# Nanobody mutations against an Anaerolineae four helix bundle protein

The target, a four helix bundle protein from Anaerolineae: MAKGDELEDRLIDFAVAVLDLCDKLPPTAAGRHVEDQLLRSGTAPAPHYSEARSAESKRDFVHKLRLALKEMNESKVWLKIVVRRNMAPVDEASALLTESQELARILYASIQTTQGRRPNSSDH

The starting nanobody, numbered sequentially along its chain: QVQLQESGGGLVQAGGSLRLSCAASGSISSFLSMDWDRQAPGKQRELVATISSRGYTKYADSVKGRFTISRDNAKNTVYLQMNSLKPEDTAVYYCNAKELLAGGSTVRYWGQGTQVTVSS

A model of the two together, with the target as the first chain:
């Protein structure tokens, strides 16, 4: 299994879980609004990460990772709203919120690693 | 371009039933969801019922237990069965469909509406 396959699969699983959660949002103006926002933000990280894996430069890779991270951070906000307003089954929404937080941390760490976390005094 | 056309509206006495149909000019299986909204005179348009591509249904509290949304993918048609109608259900009923675009954005297509009038 190639490096990055596990993260891509995990981001795809997140997108699928977002689709499933959105089916359970309430049939109200607020529910319709949250659904539209969460559908976009929750399904976008996987394709951004997939494109990052084919990046032509370190800078291009970081750019695409930042796009994925941006969308994941937005998903976290919408999922917090879903939880606080009890707009979907709490166990399902809370599990997805936790996963969004973990995925955001992983994406952030990948950006930091790529941008040189090398200690300034440890050139060998 | 998908077009949506409602039919089946009309005048009915309270307690009666109507079945609305929404025929699509193309395949409805590609939409993320299909909805019925309504707008009564002097009121804001409100969501009445939703059916997702997977068949999951949701209803506004005001119609729960009285209305049933369904779809027939082979006929590219969505239905709203309205039972135990009340004067408060008097409105123009709009069929609409949500498409999920690449990148996760959505777009909605709207029908022209069909009048339902419930007399006391």
């Amino acid at each position: 299994m190639a490096k990055g396959d596990e993260l891509e699969d995990r981001l795809i699983d997140f997108a699928v879980a977002v689709l499933d959660l959105c089916d359970k949002l309430p049939p109200t103006a607020a529910g319709r609004h949250v659904e539209d926002q969460l559908l976009r933000s929750g399904t976008a990280p996987a394709p951004h990460y997939s494109e990052a894996r084919s990046a032509e430069s370190k800078r291009d890779f970081v750019h695409k990772l930042r796009l994925a991270l941006k969308e994941m951070n937005e998903s976290k906000v919408w999922l917090k709203i879903v939880v606080r307003r009890n707009m979907a089954p709490v166990d399902e929404a809370s599990a997805l919120l936790t996963e969004s937080q973990e995925l955001a941390r992983i994406l952030y760490a990948s950006i930091q690693t790529t941008q040189g976390r090398r200690p300034n005094s440890s050139d060998h | 371009q998908v077009q949506l056309q409602e039919s089946g509206g009309g005048l009915v006495q309270a307690g009666g039933s109507l079945r609305l149909s929404c025929a699509a000019s193309g395949s409805i299986s590609s939409f993320l969801s299909m909805d019925w909204d309504r707008q009564a005179p002097g009121k804001q348009r409100e969501l009445v019922a939703t059916i997702s591509s997977r068949g999951y249904t949701k209803y506004a509290d005001s119609v729960k237990g009285r209305f049933t949304i369904s779809r027939d993918n082979a006929k590219n048609t969505v239905y709203l069965q309205m039972n135990s109608l009340k004067p408060e259900d008097t409105a123009v009923y709009y069929c609409n469909a949500k498409e999920l675009l690449a990148g996760g954005s959505t777009v909605r297509y709207w029908g022209q509406g069909t009048q339902v009038t419930v007399s006391s």

All structures and outcomes here were computed, and no binding was measured.

## Trial 1: S52G

Binder Ser52, in CDR2, only grazed target Asp23. Mutating it to glycine was predicted to be deleterious, and the starting design remained the baseline. The variant had no reliable modelled pose. So faint a contact does not explain this, though glycine may have loosened the loop.

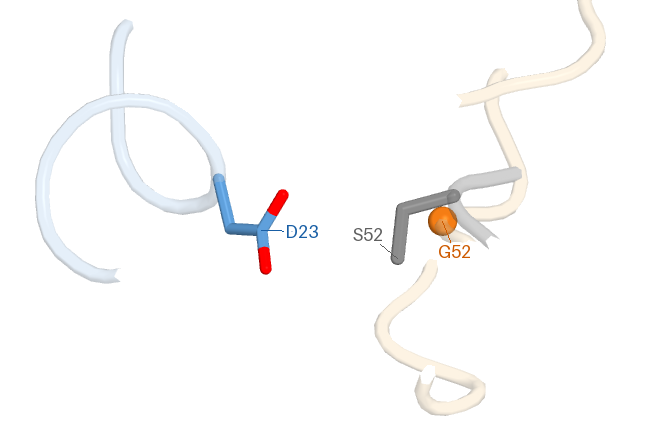
S52G beside target Asp23, with the old side chain in gray, the new one in orange and target residues in blue. Each close-up shows one of several predicted models, with close polar atoms joined by dashes; some don't hold up in repeat predictions, and the text doesn't count them.

## Trial 2: G104V, S105W, R108D

In CDR3, Gly104 formed a backbone-to-backbone hydrogen bond with target Arg40, which Ser105 brushed, while Arg108 lay against target Arg32 despite their like charges. Predicted binding was far weaker with the three mutations. No convincing pose emerged, so the added bulk and the charge reversal could not be judged separately.

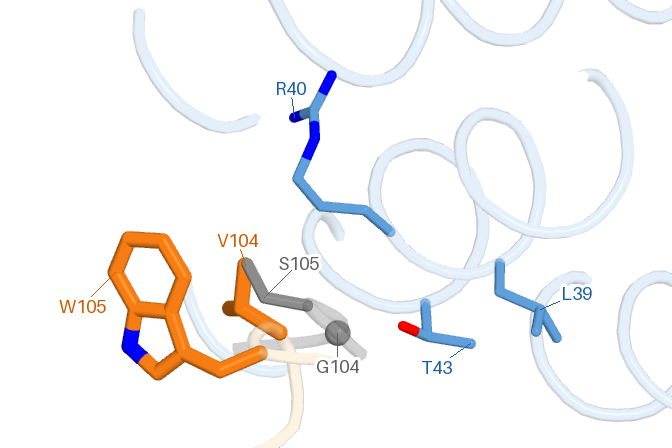
G104V and S105W laid onto the earlier pose, near target Leu39, Arg40 and Thr43.

## Trial 3: K58N, N96W, S105E

Lys58 in CDR2 rested on target Asp23 and Pro27 and hydrogen-bonded to the backbone of target Leu25. In CDR3, Asn96 and Ser105 made marginal contact with target Arg32 and Arg40, respectively. The variant was greatly inferior by the score and could not be placed with confidence. Lys58 had the most contacts to lose, but no single mutation could be blamed.

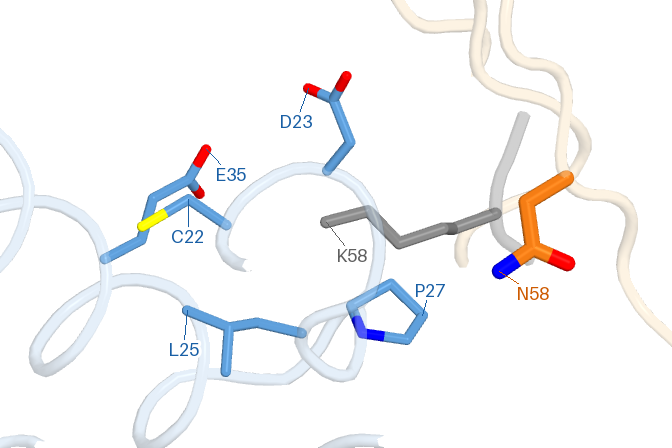
K58N with target Cys22, Asp23, Leu25, Pro27 and Glu35.

## Trial 4: L32Y

Leu32 in CDR1 sat against target Leu39. With tyrosine there, the modelled interface improved greatly, and this design became the baseline. Tyr32 kept the contact and also reached target Glu35. Its larger ring probably covered more of this partly hydrophobic, partly acidic surface.

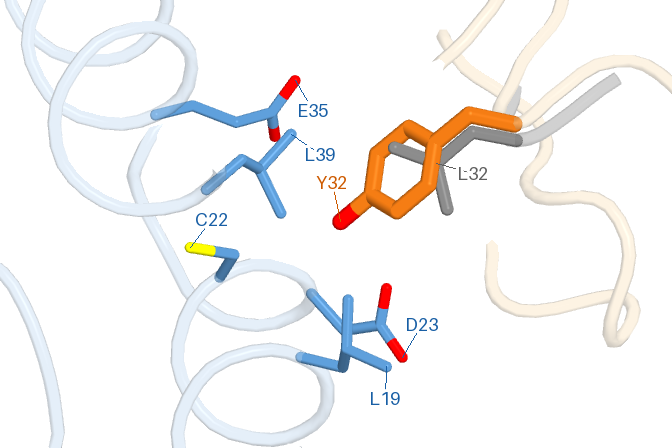
L32Y among target Leu19, Cys22, Asp23, Glu35 and Leu39.

## Trial 5: Y32L, K98L, G104A

Binder Tyr32 contacted target Glu35 and Leu39, and Lys98 in CDR3 formed salt bridges with target Glu35 and Asp36. Binder Gly104 skimmed target Leu39, Arg40 and Thr43. Together, the mutations were predicted to diminish binding sharply.

Leu32 retained only target Leu39, Leu98 lay against target Asp36, and Ala104 met target Ala44. Elsewhere, binder Lys58 and Thr106 lost hydrogen bonds. Undoing the previous gain at position 32 probably accounted for part of the drop.

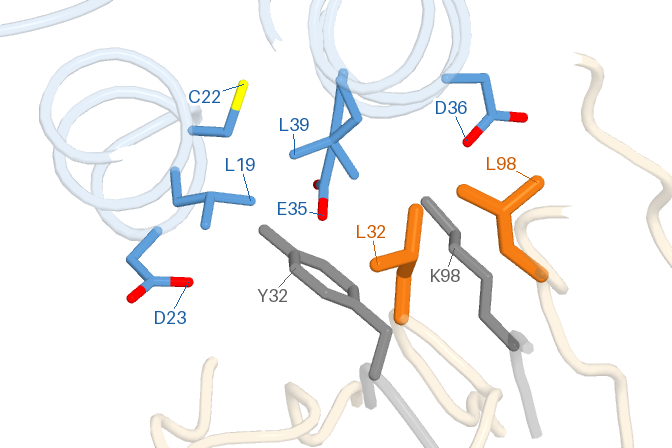
Y32L and K98L with target Leu19, Cys22, Asp23, Glu35, Asp36 and Leu39.

## Trial 6: Y32L, R54S, K98G

These mutations replaced binder Tyr32, on target Glu35 and Leu39, and two salt-bridging residues: Arg54 in CDR2, paired with target Asp20, and Lys98, paired with target Glu35 and Asp36. The modelled interface deteriorated severely.

Leu32 hardly reached the target, and Ser54 and Gly98 made no lasting contact. Shortening three interface side chains at once apparently cost more than was recovered by new contacts from binder Asn96 and Leu100 to target Arg32 and Arg40.

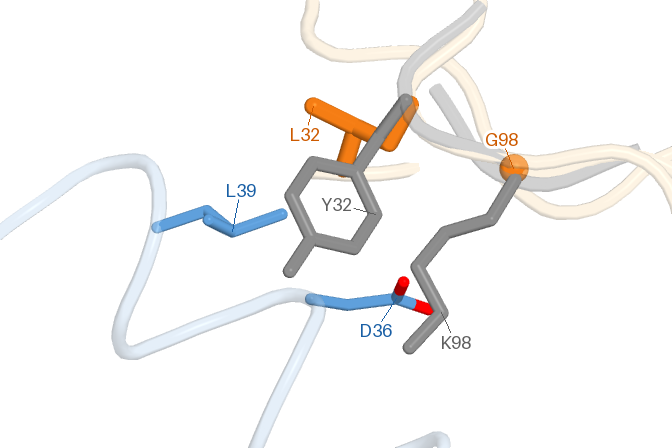
Y32L and K98G near target Asp36 and Leu39, with the old binder laid onto the new pose.

## Trial 7: R108P

Binder Arg108 lay alongside target Arg32, bringing two positive charges close. Proline in its place was predicted to be deleterious. Pro108 had no stable target contact, and binder Thr106 lost its hydrogen bond to target Asp36, although binder Tyr32 gained one to target Glu35. Arginines can stack despite their charge, and that contact may have outweighed the repulsion.

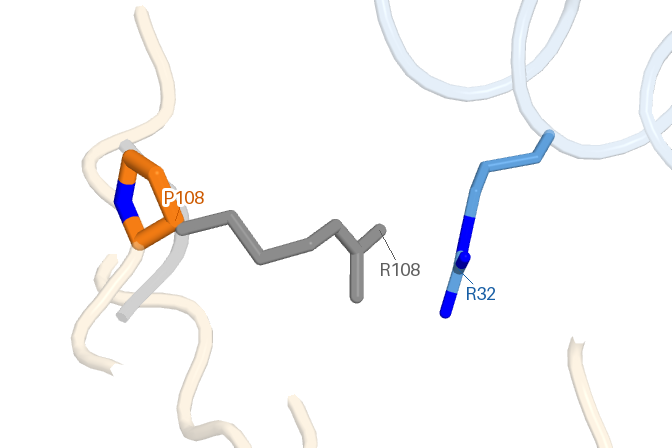
R108P next to target Arg32.

## Trial 8: V107I

Val107 in CDR3 had no persistent contact with the target. Isoleucine was predicted to be neutral, so the baseline was unchanged. Ile107 also stayed clear of the target, which presumably left its extra carbon with nothing to contribute.

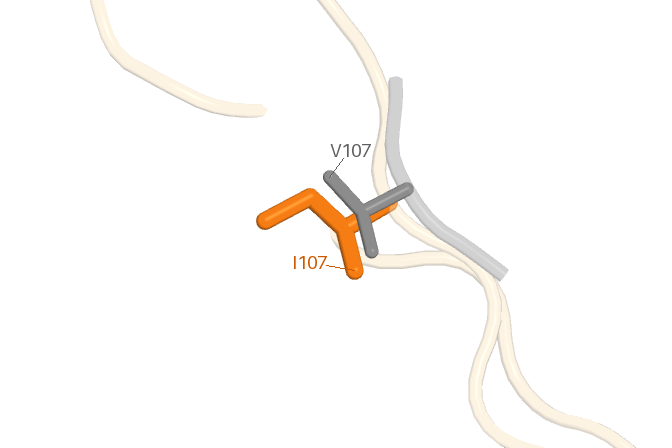
V107I, with no target residue close enough to draw.

## Trial 9: Y56K, K98L, G103P

Tyr56 in CDR2 lay over target Asp23 and Lys24. In CDR3, Lys98 bridged target Glu35 and Asp36, and Gly103 lightly touched target Arg40 and Ala44. The combination was predicted to boost binding, and all three mutations entered the baseline.

Lys56 kept contact with target Asp23, Leu98 rested on target Asp36, and Pro103 settled against target Ala44, Pro47 and His48. Binder Tyr32 gained a hydrogen bond to target Glu35, while binder Thr106 traded its bond to target Asp36 for contact with target Arg40. Proline may have added packing and stiffened the loop, but the gain belonged to the set. It came despite the loss of the Lys98 salt bridges.

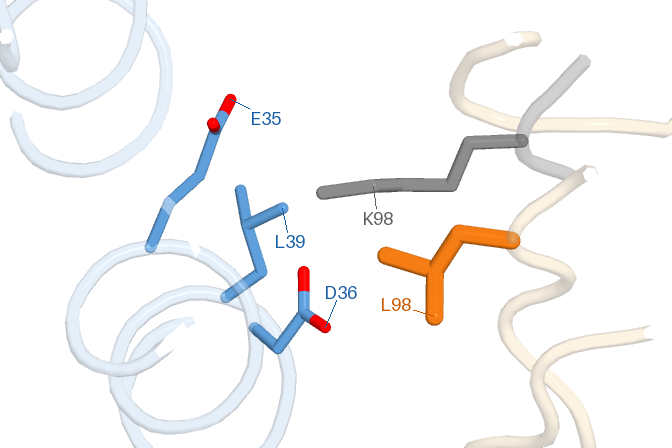
K98L with target Glu35, Asp36 and Leu39.

## Trial 10: K58N

Binder Lys58 now hydrogen-bonded to the backbone of target Cys22 and Leu25, lay against target Asp23 and Pro27, and formed a salt bridge with target Glu35. With asparagine as the only change, predicted binding was much weaker.

Asn58 retained just the contact with target Pro27, and binder Tyr32 moved its hydrogen bond from target Glu35 to Asp23. Asparagine probably lacked the reach and charge to engage both the acid and the backbone carbonyls where the target helix ends.

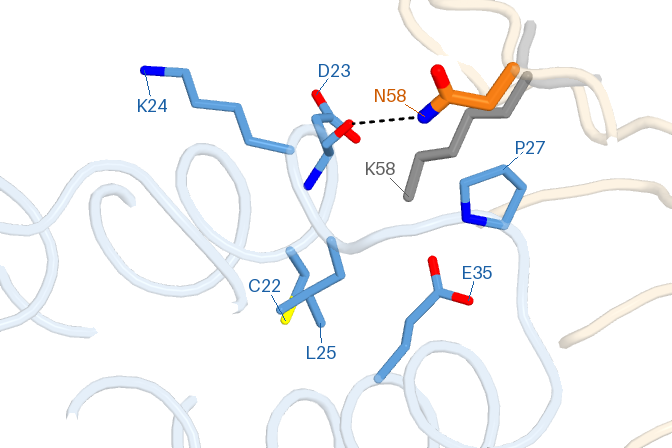
K58N with target Cys22, Asp23, Lys24, Leu25, Pro27 and Glu35.

## Trial 11: L98H

Binder Leu98 rested on target Asp36. The histidine variant was inferior by the score. His98 touched the same residue, so the contacts did not account for the difference.

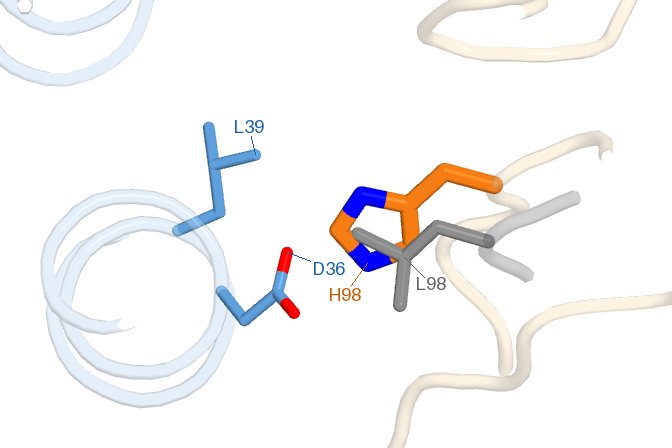
L98H near target Asp36 and Leu39.

## Trial 12: R108F

In this baseline, binder Arg108 both lay against target Arg32 and formed a salt bridge with target Asp36. Phenylalanine was predicted to be strongly deleterious, and it left the pose uncertain. An aromatic ring can stack on arginine but cannot pair with an acid, which may explain the loss.

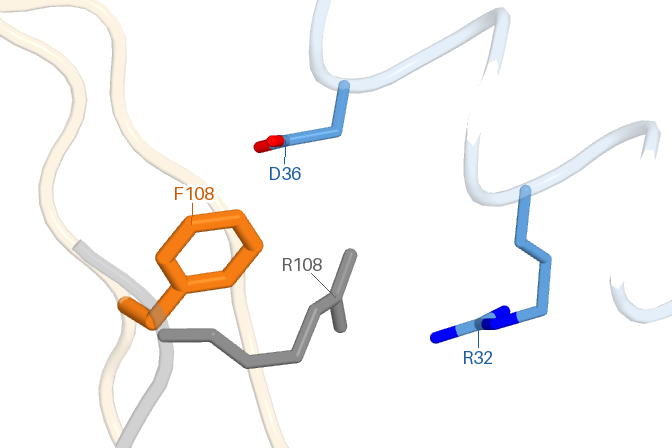
R108F beside target Arg32 and Asp36.

## Trial 13: D35R

Asp35 in CDR1 formed a salt bridge with target Arg32. Reversing its charge was predicted to diminish binding greatly. No dependable pose was found, plausibly because a bulky positive side chain now faced the target arginine, with binder Arg108 already nearby.

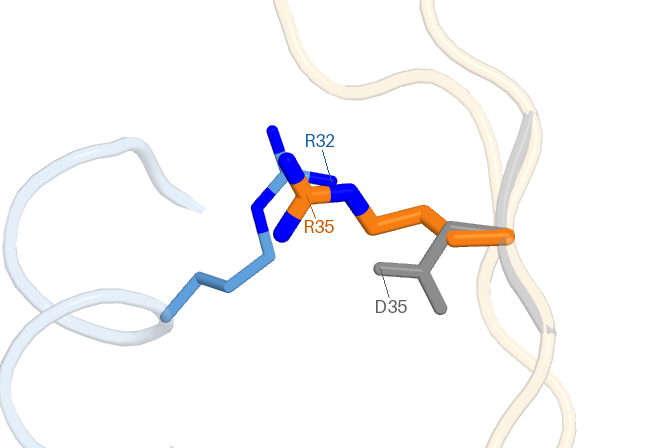
D35R laid onto the earlier pose, beside target Arg32.

## Trial 14: P103I

Binder Pro103 nestled against target Ala44, Pro47 and His48. With isoleucine, the modelled interface deteriorated. Ile103 touched the same residues, but binder Lys58 lost its salt bridge to target Glu35. Since the local contacts survived, proline's value may have lain in shaping the loop.

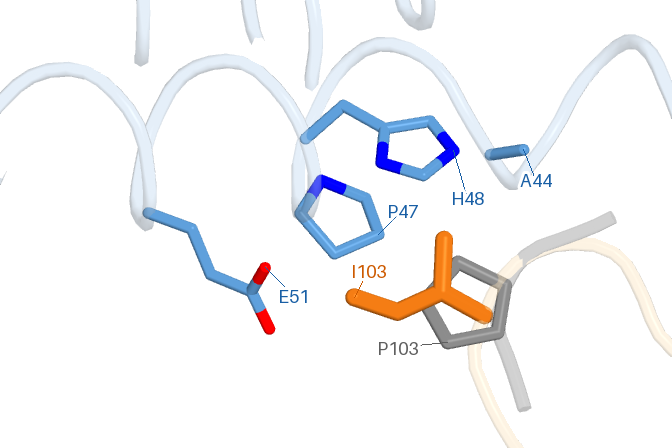
P103I with target Ala44, Pro47, His48 and Glu51.

## Trial 15: G104A

Binder Gly104 made only glancing contact with target Arg40, Ala44 and Glu71. Adding a methyl group made predicted binding far weaker.

Ala104 pressed on target Arg40, binder Pro103 lost target His48, and binder Lys58 lost its salt bridge. New contacts from binder Tyr32 and Leu100 did not compensate. The loop probably needed glycine's small size or backbone freedom, which would also fit the losses in trials 2 and 5.

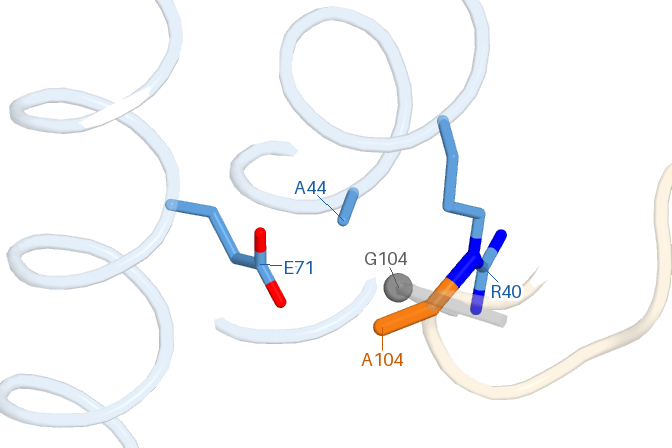
G104A with target Arg40, Ala44 and Glu71.

## Trial 16: Y32F, L98F, S105P

Binder Tyr32 hydrogen-bonded to target Glu35 and lay against it and target Leu39. Binder Leu98 contacted target Asp36, and binder Ser105 brushed target Arg40. The three mutations together were predicted to be deleterious.

Phe32 sat on target Leu19 and Leu39, Phe98 stayed on target Asp36, and Pro105 made no consistent contact. Binder Leu100 and Ala102 gained contacts, while binder Pro103 lost target Ala44. Either the missing hydroxyl or the shifted CDR3 could have been responsible.

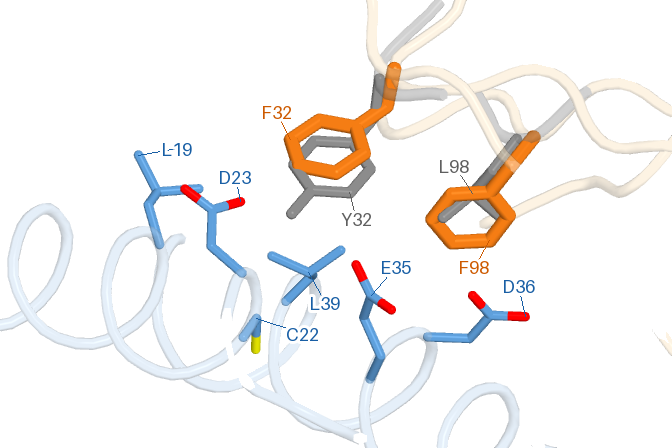
Y32F and L98F with target Leu19, Cys22, Asp23, Glu35, Asp36 and Leu39.

## Trial 17: T106I

Thr106 in CDR3 leaned on target Arg40. Isoleucine was predicted to be beneficial and was carried forward. Ile106 contacted both target Asp36 and Arg40, which lie one helical turn apart. With threonine's hydrogen bond already gone, a larger nonpolar side chain probably covered the carbon portions of these charged residues better.

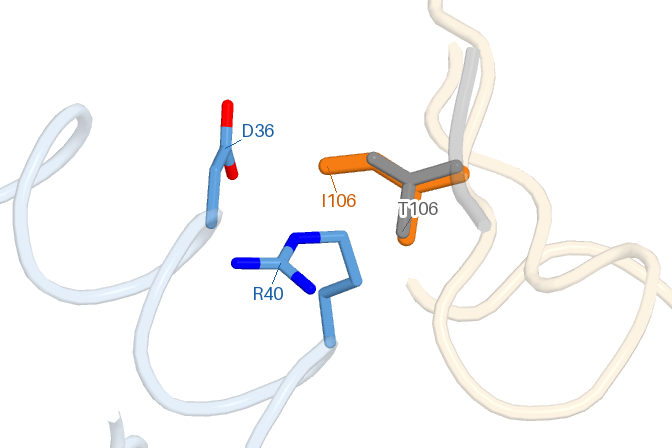
T106I against target Asp36 and Arg40.

## The final design and what the target favors

The best design carried L32Y, Y56K, K98L, G103P and T106I. It was far superior to the start by the score, and its interface was modelled with confidence.

Final sequence: QVQLQESGGGLVQAGGSLRLSCAASGSISSFYSMDWDRQAPGKQRELVATISSRGKTKYADSVKGRFTISRDNAKNTVYLQMNSLKPEDTAVYYCNALELLAPGSIVRYWGQGTQVTVSS

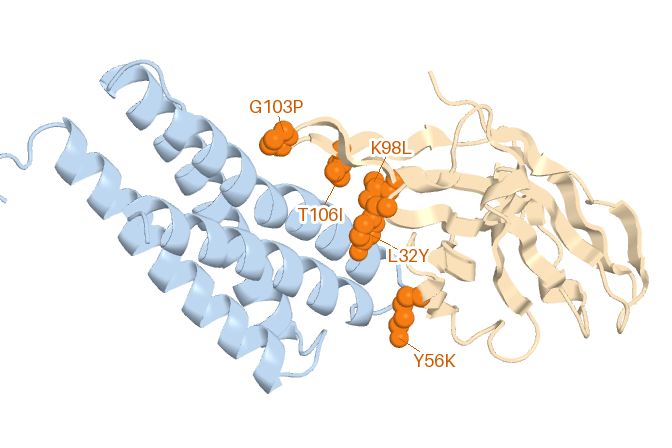
The final complex, with the target in pale blue, the binder in pale orange and the mutated side chains as orange spheres.

The predictions favored complementary charges at several sites. Target Arg32 paired with binder Asp35 and framework Asp37, and also touched framework Leu47. Binder Lys58 engaged target Glu35 and the backbone of target Cys22, Asp23 and Leu25, while binder Arg54 paired with target Asp23. Binder Arg108 bridged to target Asp36 and, despite neighboring target Arg32, outperformed every replacement tried.

Close packing carried the rest. The predictions favored tyrosine at binder position 32, between target Glu35 and Leu39, and isoleucine at 106, over target Asp36 and Arg40. They preferred leucine to histidine at binder position 98, and proline to isoleucine at 103, against target Ala44, Pro47 and His48. Lys56 arrived with Leu98 and Pro103, so its own value remained unknown.

On the binder, the predictions argued against a positive charge at 35, glycine at 52, shortening Lys58, replacing Arg108, or adding even a methyl group to Gly104.